Side-chain choices in a nanobody against a Fis family regulator

The starting design is a nanobody modelled against a Fis family transcriptional regulator from Burkholderiaceae, with all three of its binding loops (CDRs) resting on a helical face of the target. Every structure and binding outcome here comes from computation, not from experiment.

Target sequence, which may be one domain of the protein: MPKAIRDALSLEYHLQLEALRAGAGSLTALRILLRVAMAAAMLRELGYGGQHLHASDEYERIAGDAYESGEEGRYGFDRAAFCAFAALVTDHDAQLETAPVRVIDIVARQLERPGTAQ

Starting nanobody: EVQLVESGGGLVQPGGSLRLSCAASGFTFNAVDTIGWVRRAPGKGEELVARLYLVLEITSYADSVKGRFTISADISKNTAYLQMNSLRVEDTAVYYCAKQPGLLFSSDVYFDYWGQGTLVTVSS

The predicted pose of the binder on its target:
Amino acid sequence: MPKAIRDALSLEYHLQLEALRAGAGSLTALRILLRVAMAAAMLRELGYGGQHLHASDEYERIAGDAYESGEEGRYGFDRAAFCAFAALVTDHDAQLETAPVRVIDIVARQLERPGTAQ
Amino acid sequence: EVQLVESGGGLVQPGGSLRLSCAASGFTFNAVDTIGWVRRAPGKGEELVARLYLVLEITSYADSVKGRFTISADISKNTAYLQMNSLRVEDTAVYYCAKQPGLLFSSDVYFDYWGQGTLVTVSS
Repeated sequence: MPKAIRDALSLEYHLQLEALRAGAGSLTALRILLRVAMAAAMLRELGYGGQHLHASDEYERIAGDAYESGEEGRYGFDRAAFCAFAALVTDHDAQLETAPVRVIDIVARQLERPGTAQ
Repeated sequence: EVQLVESGGGLVQPGGSLRLSCAASGFTFNAVDTIGWVRRAPGKGEELVARLYLVLEITSYADSVKGRFTISADISKNTAYLQMNSLRVEDTAVYYCAKQPGLLFSSDVYFDYWGQGTLVTVSS
């Protein structure tokens, strides 16, 4: 993936993660980070990185807990949640650096389809 | 006290449209919930018609309704919808809204909340 595109995606992920750390994350922050979790799991399944990933239901549980605890459309991560998603974003940054663009595109297209792959 | 409440059913002619609503009462949808519409026609079993994973807006449809039905939701209004277009006599059924936590659909029989159902009759 071209460096400028990788850097823009990574910046977006880290900004949303920091907003959640501060208790100021939006539903969009949870959406972006869960999409990263699913993309990272799919790339791992295809053989591209992801050695430190938790199971997808763990990220989902963390995001669900953050949503449940939120008020007035603002959501936060506790320390454990932040650490889990920070590690996810770090692993995904490496995936975006090493995986072929075509493979990344296949994953992105599958995330737009019903019945996410199990 | 905790329930899903369907509305919008009724009698409609073939080719017509209906919009079903499903409101959560006594609880709020979680962004990571999946909402399903399940129908039961007379003398037939359950058919999962449509699913929506709320946070990622991932949808799936039964082949029998693909292109005619659209599932959607407004999380802020705690409500999901099924827009049914180009209705056919075979779409006649009781339609149930159901919810399960999360992305994993390991079994539809484990939906944790169900509505009471709303009758849709498609007849000339």

Numbering runs sequentially along each chain and follows no antibody scheme. In CDR1, Asn30 lies against the target's Gly64 and Tyr67 and hydrogen bonds to Glu68 and the Gly64 backbone. Ala31 also meets target Tyr67, while Val32 covers target Glu60, Ala63 and Gly64. In CDR2, Val55 rests on target Arg31 and Leu34, Leu56 on Arg31, and Ile58 on Met38. The nanobody's Tyr53 side chain and the backbone of Leu103, in CDR3, both hydrogen bond to target Glu60.

Each candidate carries replacements chosen by a script and is compared with its parent, the best design so far.

1. The first replacement is isoleucine 58 to tyrosine, at a CDR2 position that leans on target Met38. The predicted effect is strongly negative, and the parent stays. No reliable binding arrangement emerges, but a reasonable inference is that a large, rigid ring fits poorly in the space isoleucine fills.

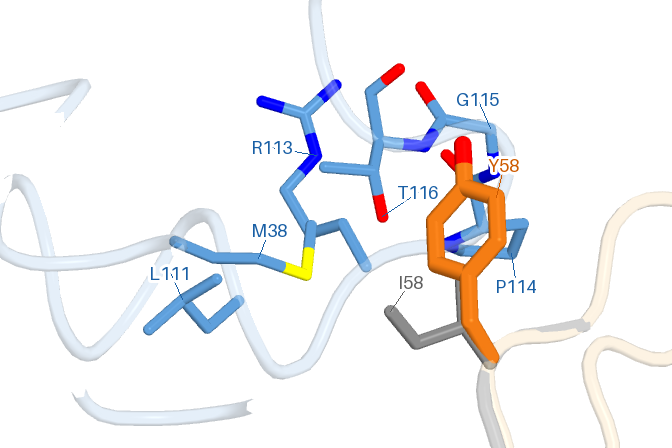
Isoleucine 58 to tyrosine near target Met38, Leu111 and Pro114, with the old side chain gray, the new one orange and target residues blue. Dashes in these pictures mark polar contacts in a single prediction; the description keeps to bonds found in a majority of the models.

2. This candidate combines alanine 31 to valine, isoleucine 58 to leucine and threonine 59 to leucine. Ala31 touches target Tyr67, Ile58 touches Met38, and Thr59 grazes the target loop at Pro114 and Gly115. The set is predicted to be neutral and is not kept. Val31 adds target Leu27, Leu58 shifts to Leu111, and Leu59 settles against the loop, while the nanobody's Val32 loses Ala63. These hydrophobic gains and losses may roughly cancel.

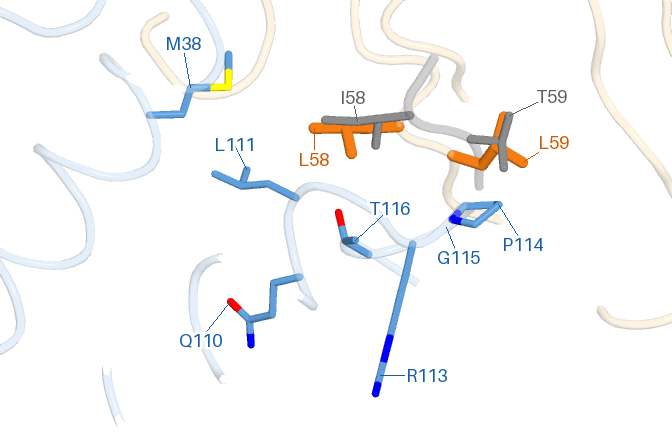
Isoleucine 58 and threonine 59, each to leucine, beside target Met38, Leu111, Pro114 and Gly115.

3. Proline 101 to arginine changes a CDR3 residue that has no lasting contact with the target. The candidate outperforms its parent in silico and takes its place. Arg101 only brushes target Glu68, while the nanobody's Thr59 gains a hydrogen bond to the Gly115 backbone and its Val32 loses Ala63. A positive charge near glutamate may help, as may freeing the loop from proline's constraint.

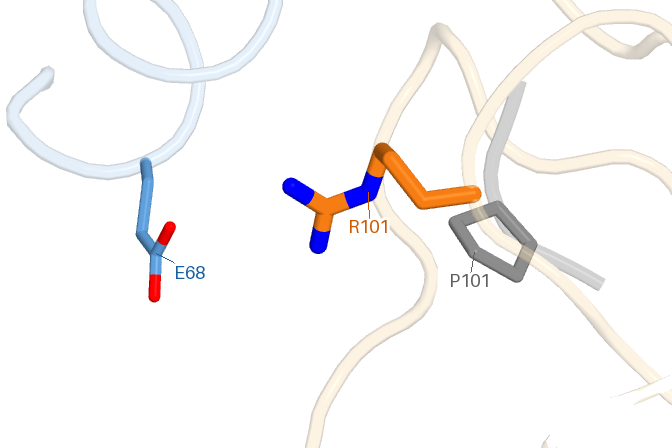
Proline 101 to arginine, shown with target Glu68.

4. In CDR2, tyrosine 53 to phenylalanine comes with valine 55 to glycine. Tyr53 hydrogen bonds to target Glu60, and Val55 sits on Arg31 and Leu34, with its backbone hydrogen bonded to that arginine. The pair comes out far behind in the prediction, with no dependable placement on the target. Glycine removes a hydrophobic side chain and phenylalanine removes a hydroxyl, but their effects cannot be separated here.

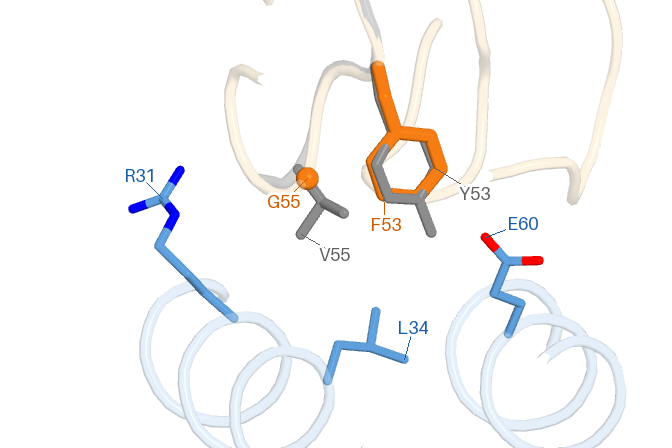
Valine 55 to glycine and tyrosine 53 to phenylalanine, with target Arg31, Leu34 and Glu60.

5. Next come asparagine 30 to histidine and leucine 103 to glycine. Asn30 contacts target Gly64 and Tyr67, while Leu103 touches Met38 and bonds to Glu60 through its backbone. The combination is predicted to be tolerated, with no clear gain, so the parent stays. His30 preserves the packing and the hydrogen bond to Gly64, and Gly103 keeps the Glu60 bond, which needs no side chain. The nanobody's Leu104 picks up Met38 and Glu60 and its Phe105 reaches Ala37, perhaps offsetting CDR2's loss of contacts with target Leu34 and Met38.

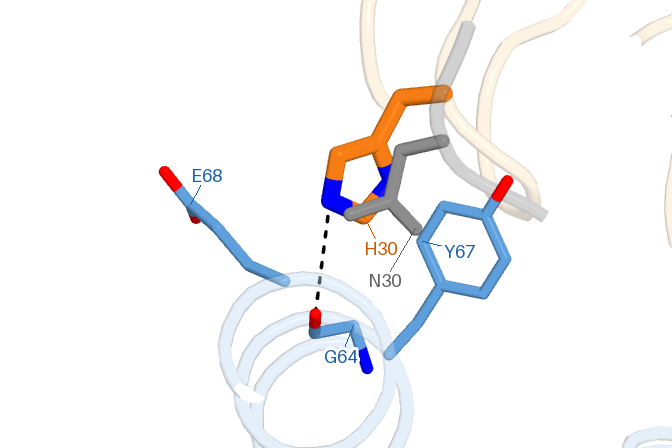
Asparagine 30 to histidine beside target Gly64, Tyr67 and Glu68.

6. Phenylalanine 29 to arginine alters a CDR1 residue that just skims target Tyr67. It is predicted to be severely damaging. The modelled complex is uncertain, and so light a contact does not explain the drop. Phenylalanine here often packs into a nanobody's own core, so a charged substitute may disturb the loop's shape.

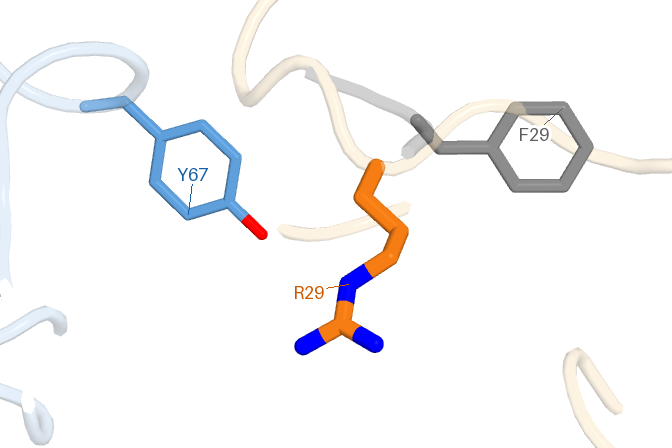
Phenylalanine 29 to arginine, shown with target Tyr67.

7. Valine 55 to glutamine is paired with glutamate 57 to leucine. Val55 rests on target Arg31 and Leu34, whereas Glu57 hardly reaches Pro114. In silico the candidate underperforms badly and finds no convincing fit. A longer, polar side chain may suit valine's snug site poorly, though the replacement at 57 could also contribute.

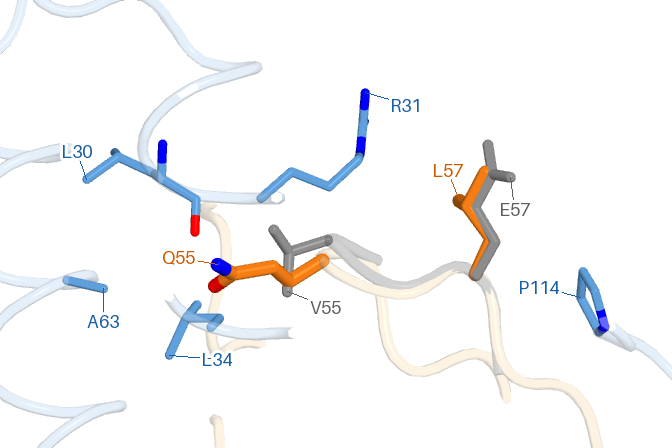
Valine 55 to glutamine and glutamate 57 to leucine, with target Arg31, Leu34 and Pro114.

8. The replacements here are asparagine 30 to isoleucine, valine 32 to tryptophan and arginine 101 to glycine. Asn30 hydrogen bonds to target Gly64, Val32 lies against the same glycine, and Arg101 is near Glu68. Together they are predicted to be highly deleterious. There is no trustworthy model of the contacts, so a lost hydrogen bond, crowding by tryptophan and a lost charge all remain possible causes.

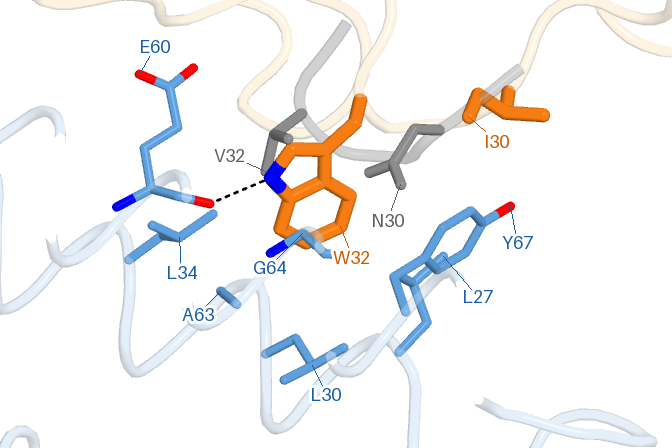
Valine 32 to tryptophan and asparagine 30 to isoleucine, with target Glu60, Ala63, Gly64 and Tyr67.

9. Alanine 31 to serine and tyrosine 53 to glutamine change residues that touch target Tyr67 and Glu60, respectively. The prediction puts this candidate far behind and leaves its position on the target unresolved. Serine's hydroxyl may be unwelcome against the aromatic ring, or flexible glutamine may sit poorly in tyrosine's place.

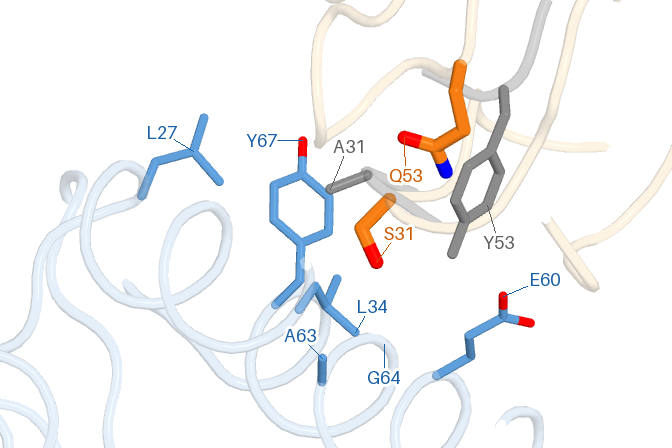
Alanine 31 to serine and tyrosine 53 to glutamine, with target Leu27, Glu60 and Tyr67.

10. CDR2 receives tyrosine 53 to asparagine, isoleucine 58 to methionine and threonine 59 to arginine. In the parent these contact target Glu60, Met38 and Gly115, in that order. The predicted effect is negative and large. Asn53 makes no stable contact, Met58 moves to target Leu111 and Thr116, and the Arg59 backbone hydrogen bonds to those of Gly115 and Thr116. The nanobody's Leu103 also gains packing on Glu60. Contacts near the target's tail may be a poor trade for those lost on its helices.

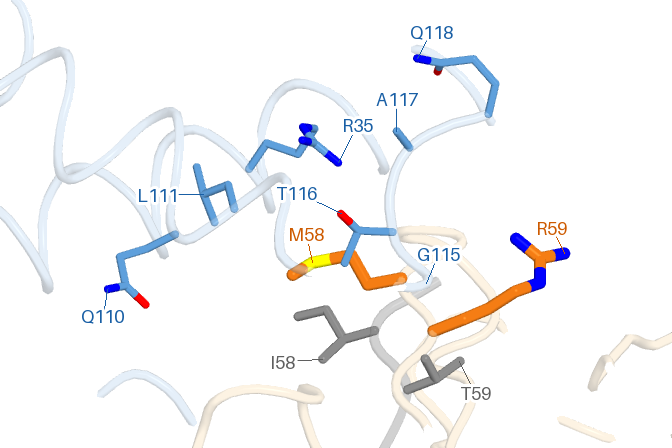
Threonine 59 to arginine and isoleucine 58 to methionine, with target Leu111, Gly115 and Thr116.

11. Asparagine 30 to arginine accompanies arginine 101 to glycine. Asn30 sits against target Gly64 and Tyr67, and Arg101 lightly touches Glu68. This candidate underperforms by a wide margin in silico, and its binding geometry is unclear. Arginine may be too long for the close approach to Gly64, and removing the charge at 101 may add to the cost.

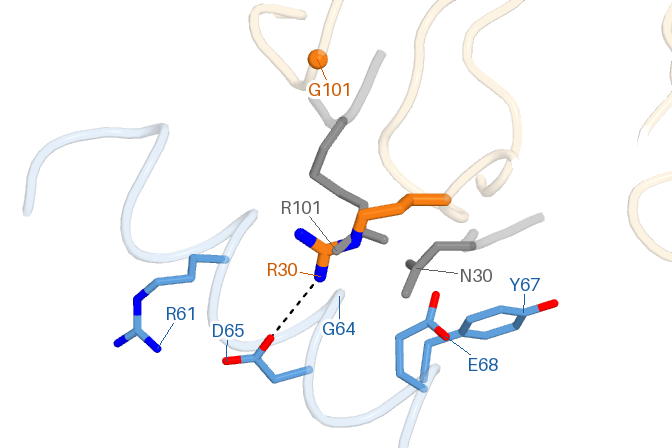
Asparagine 30 to arginine and arginine 101 to glycine, with target Gly64, Asp65, Tyr67 and Glu68.

12. This candidate carries valine 32 to tyrosine, threonine 59 to asparagine and glycine 102 to asparagine. Val32 touches target Gly64, Thr59 bonds to the Gly115 backbone, and Gly102 grazes Glu60. The set is predicted to be very damaging, and no credible complex results. As in candidate 8, an aromatic ring at 32 may crowd the helix, although neither candidate tests that alone.

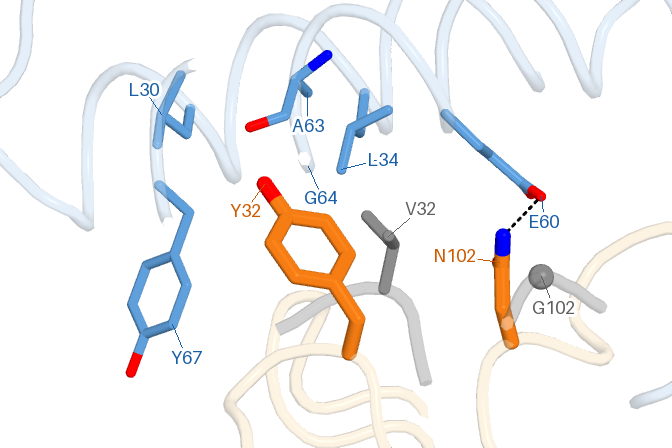
Valine 32 to tyrosine and glycine 102 to asparagine, with target Glu60, Ala63 and Gly64.

13. Asparagine 30 to leucine and tyrosine 53 to arginine replace the hydrogen-bond partners of target Gly64 and Glu60. The pair falls far behind the parent in the prediction, without a well-defined fit. Leucine's side chain cannot hydrogen bond, which may matter at 30. Any attraction between arginine and target Glu60 appears insufficient to rescue the combination.

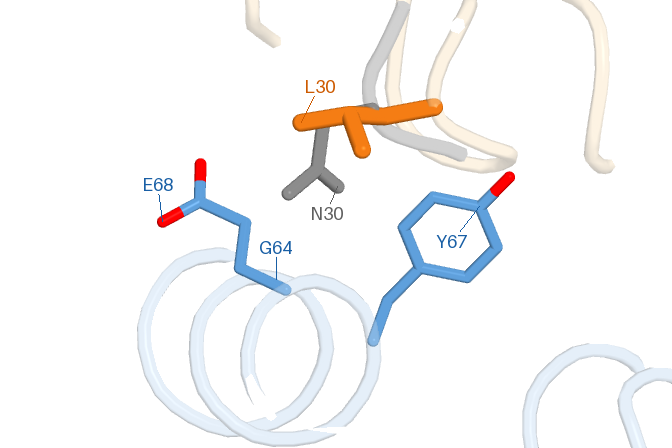
Asparagine 30 to leucine beside target Gly64, Tyr67 and Glu68.

14. Each loop changes, with alanine 31 to valine, leucine 52 to isoleucine and leucine 103 to glycine. Ala31 touches target Tyr67, Leu52 has no persistent target contact, and Leu103 meets Met38 and Glu60. The combination is predicted to be beneficial and becomes the parent. Val31 adds target Leu27, Gly103 keeps its backbone bond, and Ile52 stays off the interface. The nanobody's Leu104 now lies against Met38 and Glu60 and bonds to the latter through its backbone, while its Val55 loses Leu34. Glycine may let CDR3 settle differently, but it and Val31 each appeared in a neutral candidate, so no single replacement earns the credit.

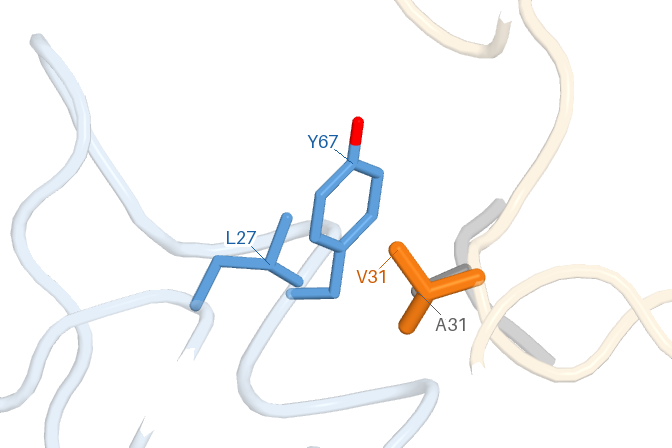
Alanine 31 to valine, shown with target Leu27 and Tyr67.

15. Valine 31 to alanine is joined by tyrosine 53 to alanine. Val31 contacts target Leu27 and Tyr67, and Tyr53 both rests on Glu60 and hydrogen bonds to it. The candidate comes out ahead in the prediction, and both replacements are kept. Ala31 retains only Tyr67 and Ala53 has no stable contact, yet the nanobody's Val32 regains Ala63 and its Val55 regains Leu34. Smaller side chains may let these neighbors sit closer. Losing the tyrosine's hydrogen bond is therefore unlikely to explain by itself the earlier setbacks involving position 53.

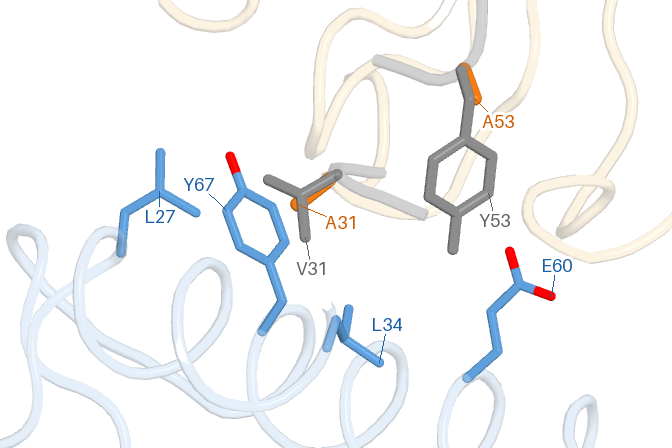
Valine 31 and tyrosine 53, each to alanine, with target Leu27, Leu34, Glu60 and Tyr67.

Candidate 15 is the best overall, far ahead of the start in the prediction and with a confidently modelled interface. It differs from the start by Ile52, Ala53, Arg101 and Gly103, and in this model Arg101 forms a salt bridge with target Glu68.

Final nanobody: EVQLVESGGGLVQPGGSLRLSCAASGFTFNAVDTIGWVRRAPGKGEELVARIALVLEITSYADSVKGRFTISADISKNTAYLQMNSLRVEDTAVYYCAKQRGGLFSSDVYFDYWGQGTLVTVSS

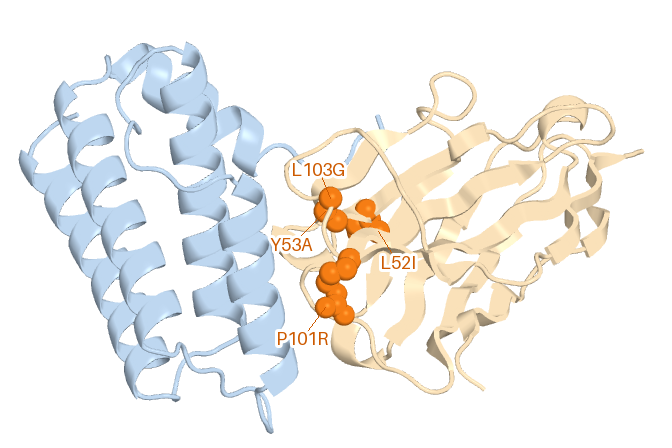
The whole final complex, with the target pale blue, the nanobody pale orange and side chains that differ from the start as orange spheres.

Against this target, the predictions favor compact CDR1 side chains along the helix that runs through Glu60 and Glu68: a hydrogen-bonding residue at nanobody position 30 (asparagine, with histidine tolerated), alanine or valine at 31, and valine at 32. The target's patch around Arg31, Leu34, Ala37 and Met38 suits hydrophobic partners, supplied by the nanobody's Val55, Leu56, Ile58, Leu104 and Phe105. Target Glu68 pairs with arginine at 101, while Glu60 takes backbone hydrogen bonds from nanobody positions 103 and 104. In that setting, glycine at 103 and alanine at 53 suffice.

The clearest things to avoid, each predicted to be damaging alone, are arginine at nanobody position 29 and tyrosine at 58. Large aromatics at 32, glycine or glutamine at 55, and leucine, isoleucine or arginine at 30 also look unfavorable, though that evidence comes only from combined replacements.